Q: The target is a Nudix hydrolase domain-containing protein from Thermus, possibly a single domain of it: MPRKRSVALAAWGEEGLLLVLRPQDDPEFPGAWGLPAVSLQGEETLEEAALRVAREKLGAEVAEAGPIAFGVEERPGYTLELWVYEGKLLGRPRLPEPKPGKTYYAAFRFGRPEELKAAARQGSLCSRLFLAVKGLCP

The starting binder is a nanobody: EVQLVESGGGLVQPGGSLRLSCAASGGTFDTGFMGWFRQAPGKEREFVAAIIWLSGDTAYADSVKGRFTISADNSKNTAYLQMNSLKPEDTAVYYCAKDRPYGGYDWGQGTLVTVSS

Folding the sequences together gives this model.
């Protein structure tokens, strides 16, 4: 079974947890607020991937990023291995311009961890894991 | 549902060592990960370490890197956490965790580690 490895980033700004909006044409979670993530590339470490989430997806830097959760989920045709990293957002995000054929986020806002419950109910693994370690899953 | 039983906690002086064990039973123990979390009084539960069974990949919280080592023995369905150079800040209840197929964790009941003079 092929494996896909991903890192999701829980970044805290002064106003709260950074949340990103998936665009309405997103194939998995259209219009959902969640945590930004990337798939690992080549020989990249988990820490490098966590920093890359901020740089590539948010146009921002993150400090003190460390792992807080990990999960594995079976998907059709592959196994998803996902880490959740938590860190301090430096500055405000500048979302990159959408590129044809590339995944992007349509908006960002700062909010509370409880706002991930909708994505968790829709099947988002990173949202479920983050809520679990924060003691917010029923 | 996997049943998890932690052991090996206790009182230790700063700079000392402890080895925690987590025995798993009641499920299939050939995929996913095993991990350790800890919770100090008045604080949120925090991730400590995890190991992916098949790939052998590990990850550690920054606060424990270089001091703690996670390992597993598949023949005994047991994960271990070797804790060296213990500090008072490591005082907490340590919980073993196993990921569930659709998110969330099965948790052990916890074992107390106290680091004090």
């Amino acid at each position: 079974m092929p494996r896909k490895r991903s890192v999701a980033l829980a970044a805290w700004g002064e106003e709260g947890l950074l949340l990103v909006l998936r665009p309405q044409d997103d194939p998995e979670f259209p219009g959902a607020w969640g945590l930004p993530a990337v798939s690992l590339q080549g020989e990249e470490t988990l820490e490098e991937a966590a920093l890359r989430v901020a740089r590539e997806k948010l146009g921002a830097e993150v400090a003190e990023a460390g792992p807080i959760a990990f999960g594995v989920e079976e998907r059709p045709g592959y196994t998803l291995e996902l880490w959740v990293y938590e860190g301090k957002l430096l500055g405000r995000p500048r979302l990159p311009e959408p590129k044809p054929g590339k995944t992007y986020y349509a908006a960002f806002r700062f909010g509370r961890p409880e706002e991930l419950k909708a994505a968790a109910r829709q099947g988002s693994l990173c949202s479920r894991l983050f809520l679990a370690v924060k003691g917010l899953c029923p | 549902e996997v049943q998890l039983v932690e052991s090996g906690g206790g009182l230790v002086q700063p700079g000392g060592s402890l080895r925690l064990s987590c025995a798993a039973s009641g499920g299939t123990f050939d995929t996913g990960f095993m991990g350790w979390f800890r919770q100090a009084p008045g604080k949120e539960r925090e991730f400590v370490a995890a190991i992916i069974w098949l790939s052998g990949d590990t990850a550690y919280a920054d606060s424990v890197k270089g001091r703690f080592t996670i390992s597993a023995d598949n023949s005994k369905n047991t994960a271990y956490l070797q804790m060296n150079s213990l500090k008072p800040e490591d005082t907490a209840v340590y919980y073993c965790a196993k990921d569930r197929p659709y998110g969330g964790y099965d948790w052990g009941q916890g074992t107390l580690v106290t680091v004090s003079s």

Where do they meet?

A: With each chain numbered sequentially, without an antibody scheme, the site covers target strands carrying R3, R5, P67 to E73, E81 and W83, plus helical residues including L46, E47, R128, L129, A132 and V133. All structures and binding effects here are computed, and it would take experiments to confirm them.

Q: The starting nanobody is our baseline. What does G104I+Y105W do in CDR3?

A: Predicted affinity decreases. Binder Y105 hydrogen-bonds to the backbone of target F70 and rests against target L129 and A132, while G104 only grazes that leucine. The variant has no reliable pose. Losing the tyrosine's bond is a plausible cost, but either mutation could be responsible.

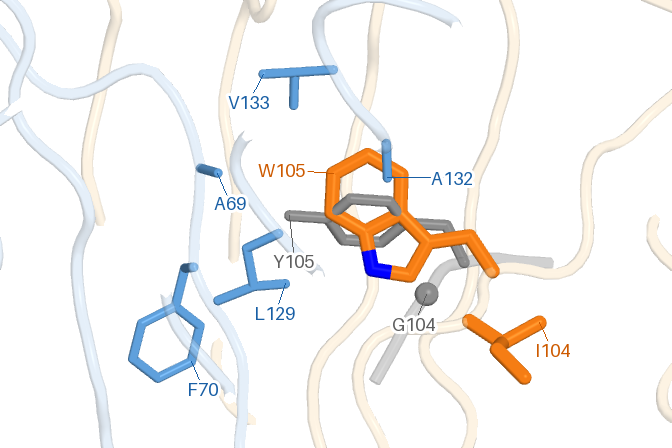
G104I+Y105W near target F70, L129 and A132, with old side chains gray, new ones orange and target residues blue. These views use one predicted model apiece and draw its polar contacts as dashes; the text goes by what most predictions agree on, which may be fewer bonds.

Q: How about G32T+L54S, in CDR1 and CDR2?

A: The modelled interface improves, and this becomes the baseline. Binder L54 has no consistent partner, whereas S54 hydrogen-bonds to target R3, suggesting that a small polar group suits this charged spot. Position 32 skims target V72 either way, though its share cannot be separated. Elsewhere, binder A59 gains contact with target P67, while binder E44 loses its salt bridge to target K134 and Y105 its packing against target L129.

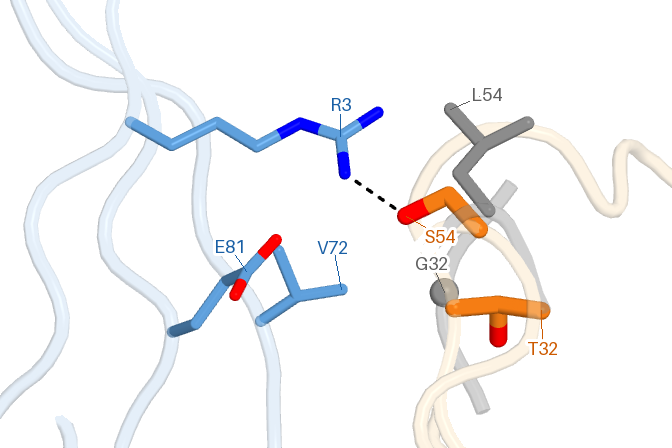
G32T+L54S beside target R3, V72 and E81.

Q: What happens with A59I in CDR2?

A: Predicted affinity decreases, so alanine stays. Its methyl group sits against target P67 and W83, and with isoleucine the binder cannot be placed with confidence. The branched side chain may fit that space poorly.

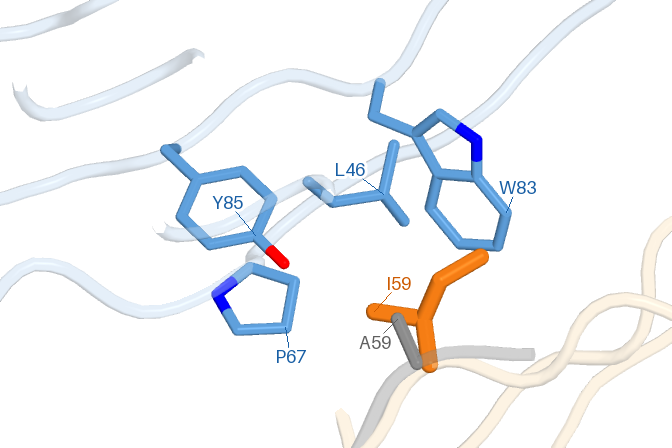
A59I laid onto the baseline pose, near target L46, P67, W83 and Y85.

Q: And its neighbour, T58W?

A: Predicted affinity increases greatly, and W58 joins the baseline. Both side chains only brush target L46 and W83, so direct contact does not explain the gain. The loop may settle differently: binder I52 now meets target V72, S55 hydrogen-bonds to target E81, and D57 lies against target W83. Binder Y102 loses its backbone bond to target R128.

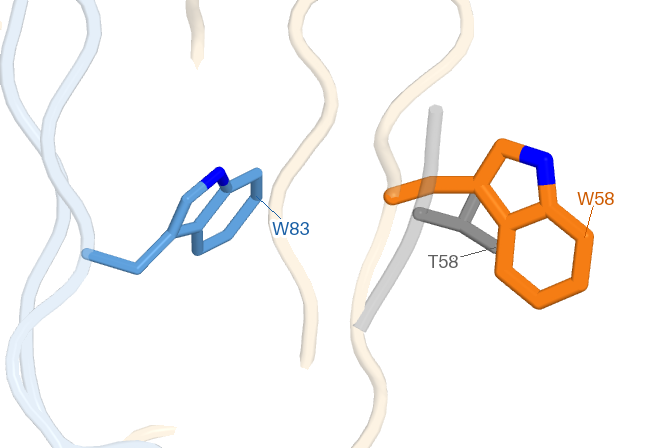
T58W next to target W83.

Q: What comes of S55N+D57F in CDR2, together with A97K in CDR3?

A: The modelled interface deteriorates sharply, and the baseline stands. Binder S55 bonds to target E81, D57 forms a salt bridge with target R5, and A97 lies at the edge of target F70. No dependable pose emerges for the variant. Phenylalanine cannot keep the salt bridge, which is one possible cause among several.

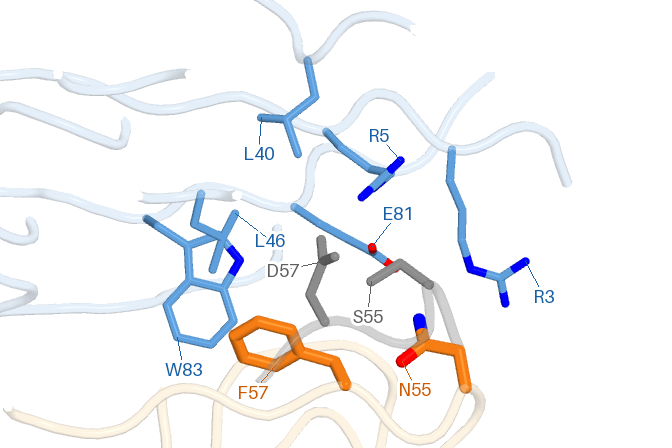
S55N+D57F superimposed on the baseline pose, with target R5, L46, E81 and W83.

Q: What about D57N+Y105I?

A: There is a large decrease in predicted affinity, with no trustworthy pose. Asparagine lacks the charge that pairs with target R5. Isoleucine lacks the hydroxyl that can bond to target F70 and the ring that lies against F70, A132 and V133 there. Either loss could matter.

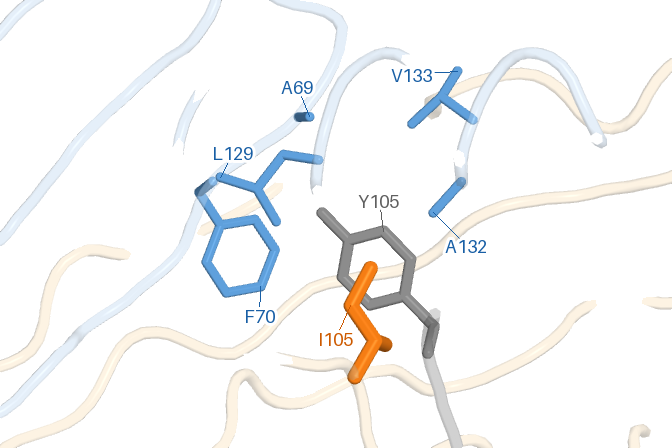
Y105I among target F70, L129, A132 and V133.

Q: How does R100E+G104L+Y105I fare, all in CDR3?

A: Predicted affinity again decreases steeply, and the binder's placement is uncertain. In the baseline, R100 makes a backbone hydrogen bond with target R128, G104 grazes target A132, and Y105 bonds to target F70. Replacing Y105 recurs in unfavorable rounds, but the charge reversal and added leucine may contribute.

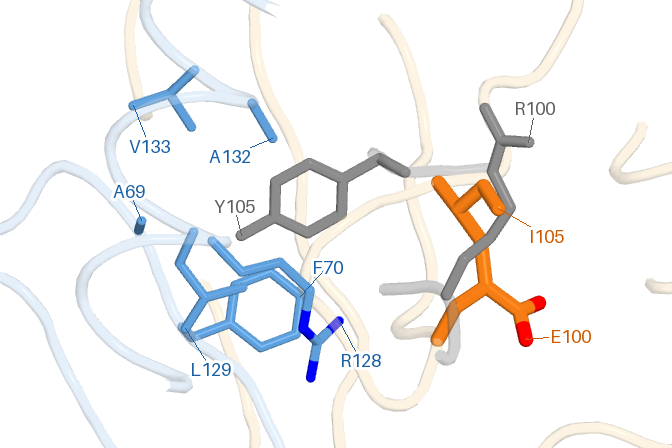
R100E+Y105I overlaid on the baseline pose, near target F70, R128 and A132.

Q: What is the effect of D30S+F33A in CDR1, combined with the reversal W58T?

A: The modelled interface improves greatly, and all three mutations enter the baseline. Binder F33 leans on target V72, whereas A33 sits against target F70, and Y102 regains its backbone bond to target R128. Position 30 has no lasting contact either way, and position 58 remains marginal. A smaller residue at 33 may let the binder seat better on the strand, though this round does not isolate it. Tryptophan at 58 is evidently dispensable in this combination.

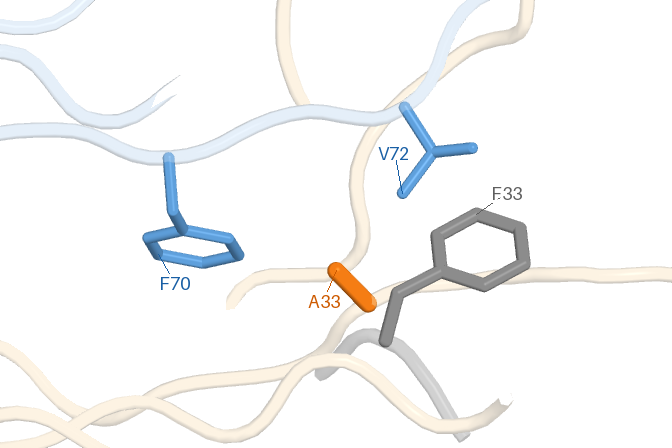
F33A facing target F70 and V72.

Q: What does A50G do in CDR2?

A: Predicted affinity is about the same, so A50 remains. Glycine gives up most of alanine's packing against target F70 and W83, while binder T32 picks up contact with target V72, perhaps in compensation.

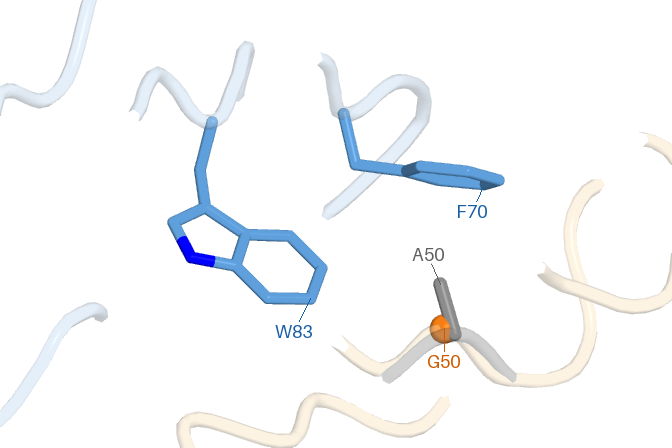
A50G beside target F70 and W83.

Q: And G35L+A59M, spanning CDR1 and CDR2?

A: The modelled interface deteriorates, and neither is kept. Binder M59 retains target P67 and W83 and adds target L46, while L35, like glycine, hardly reaches target F70. Binder F37, F47 and A50 all lose their packing on that ring, although I52 gains it, F47 meets target W83 and E44 pairs with target K134. Rearrangement around target F70 may outweigh the additions.

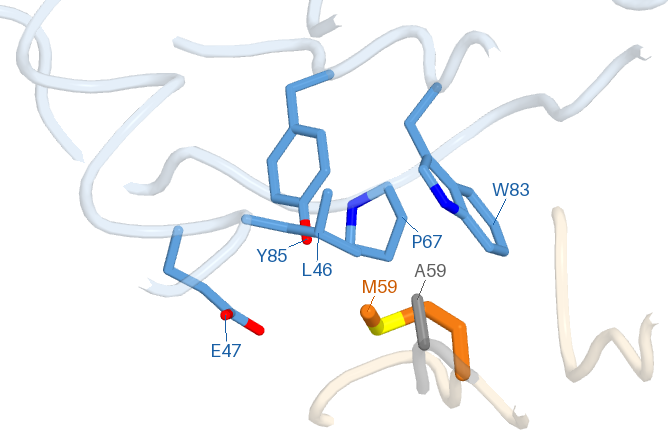
A59M with target L46, P67 and W83.

Q: How does D99S+Y102R in CDR3 compare?

A: Predicted affinity holds roughly level, leaving the baseline in place. Binder D99 contacts target G71 and hydrogen-bonds to the backbone of target V72; serine keeps only a faint touch. Binder R102 preserves the bond to target R128, which fits an interaction made through the backbone.

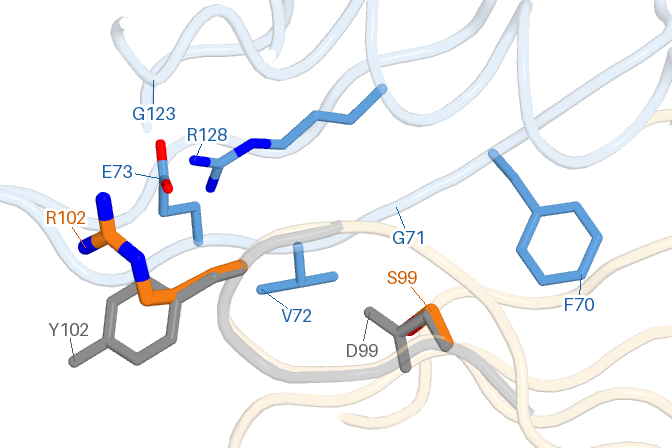
D99S+Y102R near target G71, V72 and R128.

Q: What about A97L, at the base of CDR3?

A: The modelled interface is neither better nor worse, and alanine stays. Leucine packs against target F70, which alanine scarcely reaches, but binder F37 loses its own contact with that ring. One contact seems to replace another.

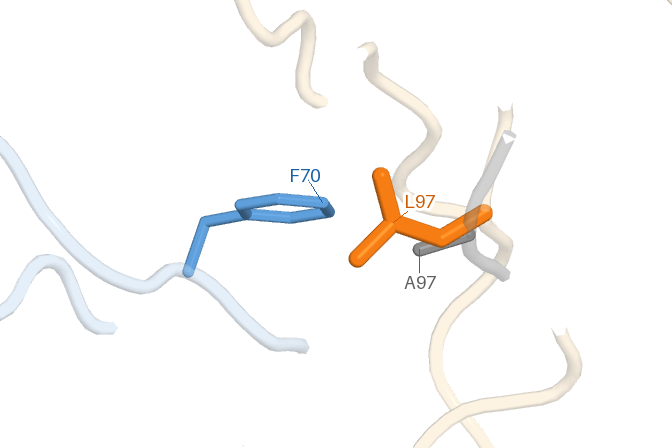
A97L next to target F70.

Q: What follows from A33L+M34W in CDR1, plus S55Q in CDR2?

A: Predicted affinity decreases markedly. Binder L33 spreads over target F70, G71 and V72, where alanine meets only F70, and position 34 stays peripheral. Both Q55 and its neighbour S54 end up without their hydrogen bonds to target E81. Bulk at 33, those lost bonds, or a large tryptophan disturbing the nanobody's fold could each contribute.

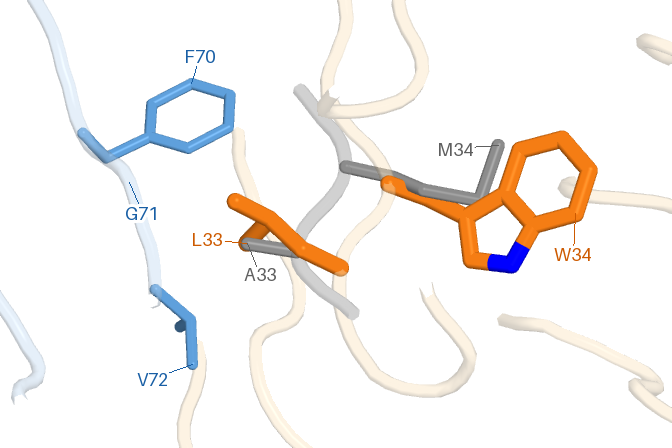
A33L+M34W alongside target F70, G71 and V72.

Q: And T31Y+T32V in CDR1?

A: Predicted affinity hardly moves, and the threonines remain. Both skim target V72, and T31 also skims target R3. Afterwards Y31 still only brushes V72 on the target, and V32 has no stable partner. These look like rim positions.

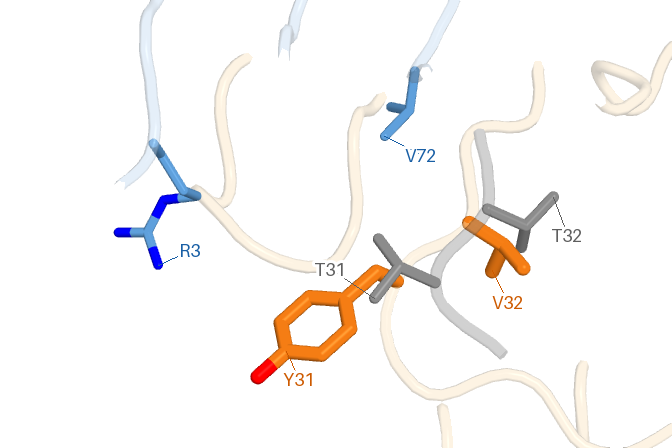
T31Y+T32V near target R3 and V72.

Q: What does G104F do by itself in CDR3?

A: It leaves predicted affinity essentially unchanged and is not carried forward. Glycine lightly touches target L129 and A132, and phenylalanine finds no persistent contact. Since a large residue is tolerated here, Y105 becomes the likelier cause in the rounds that changed both, although those used isoleucine and leucine at 104.

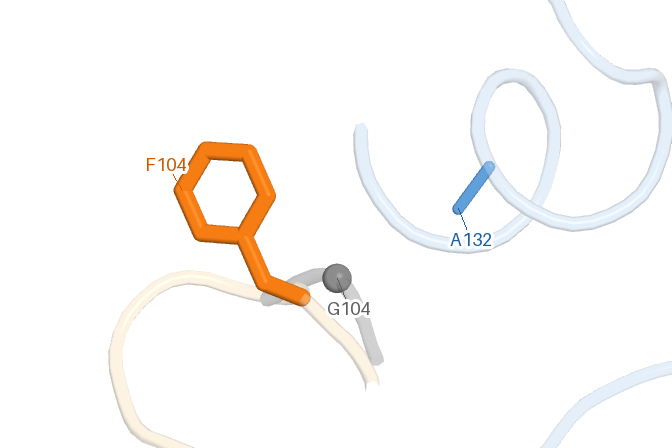
G104F beside target A132.

Q: How about A33F+P101R, in CDR1 and CDR3?

A: The modelled interface deteriorates severely. Like leucine, F33 extends from target F70 across G71 and V72, while R101 loses proline's slight contact with target V72 and E73. The proline's removal may matter, but the rounds involving position 33 all favor alanine, even when a larger residue touches more of the target.

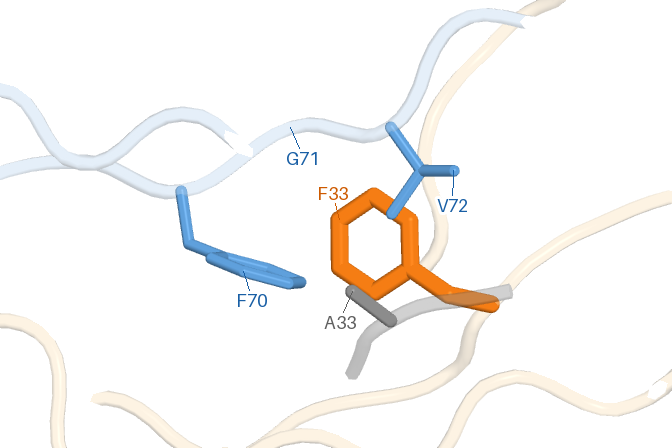
A33F against target F70, G71 and V72.

Q: What is the result of T32G in CDR1 with D99S+Y102G in CDR3?

A: Predicted affinity stays about where it is, as does the baseline. Position 32 still grazes target V72. Binder S99 trades aspartate's contacts with target G71 and V72 for packing on target F70, and G102 keeps the backbone bond to target R128. None of the replaced side chains appears essential.

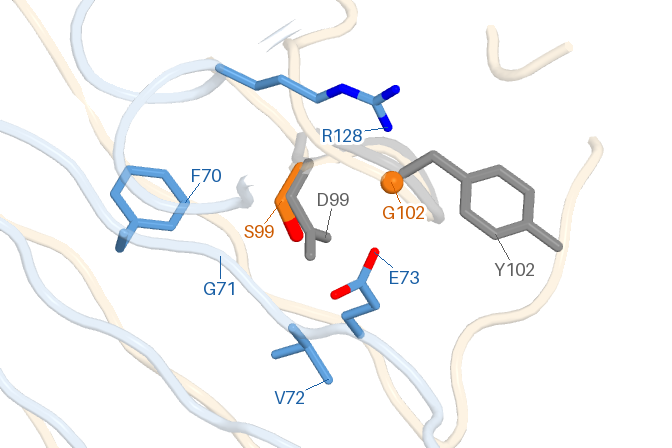
D99S+Y102G with target F70, G71, V72 and R128.

Q: And G35P in CDR1 with P101D+Y105Q in CDR3?

A: Predicted affinity decreases heavily, and no convincing pose is found. Binder G35 and P101 have only glancing contacts, whereas Y105 bonds to target F70 and nestles among target F70, L129, A132 and V133. Glutamine probably suits that hydrophobic patch poorly, though adding one proline and removing another could also distort the binder.

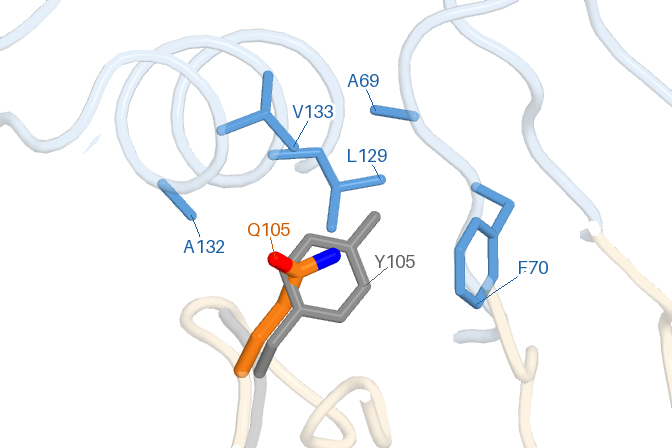
Y105Q placed on the baseline pose, among target F70, L129, A132 and V133.

Q: Which design comes out best overall?

A: The baseline established by D30S+F33A+W58T. It differs from the start by D30S+G32T+F33A+L54S, with a large increase in predicted affinity and a confidently modelled interface. Its sequence is: EVQLVESGGGLVQPGGSLRLSCAASGGTFSTTAMGWFRQAPGKEREFVAAIIWSSGDTAYADSVKGRFTISADNSKNTAYLQMNSLKPEDTAVYYCAKDRPYGGYDWGQGTLVTVSS

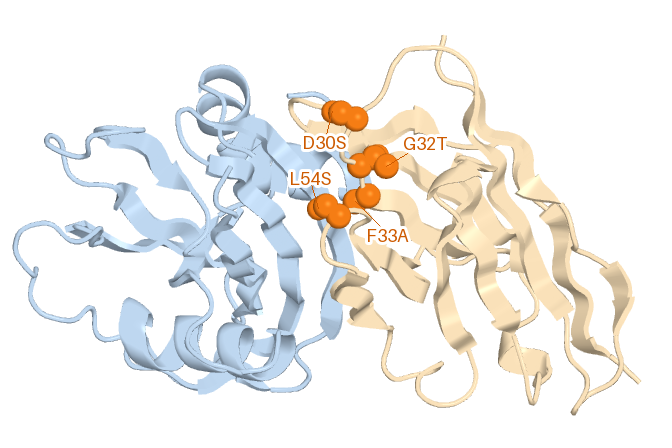
The whole final complex, with the target pale blue, the binder pale orange and side chains that differ from the start as orange spheres.

Q: So what does this target want from a binder?

A: The predictions favor a close hydrophobic fit around target F70 and W83. Binder A33, A50 and the framework's F37 and F47 gather around the first, and binder A50, I52 and A59 cover the second. They also favor tyrosine at binder 105, which both bonds to the target strand and packs against the neighbouring helix. Every variant replacing it fares worse, though always with other mutations present.

At the charged edge, the favored design uses short polar side chains: binder S54 bonds to target R3 and E81, S55 to target E81, and D57 pairs with target R5. Binder K65 adds a salt bridge to target E47.

Binder positions 31, 32, 99, 102 and 104 appear more forgiving. The predictions argue against isoleucine at 59 and, from combined mutations only, against bulk at 33, replacing G35 or S55, and removing the charge of D57. Small residues at 33 and 59 seem to serve the modelled fit better than larger ones that reach for extra contacts.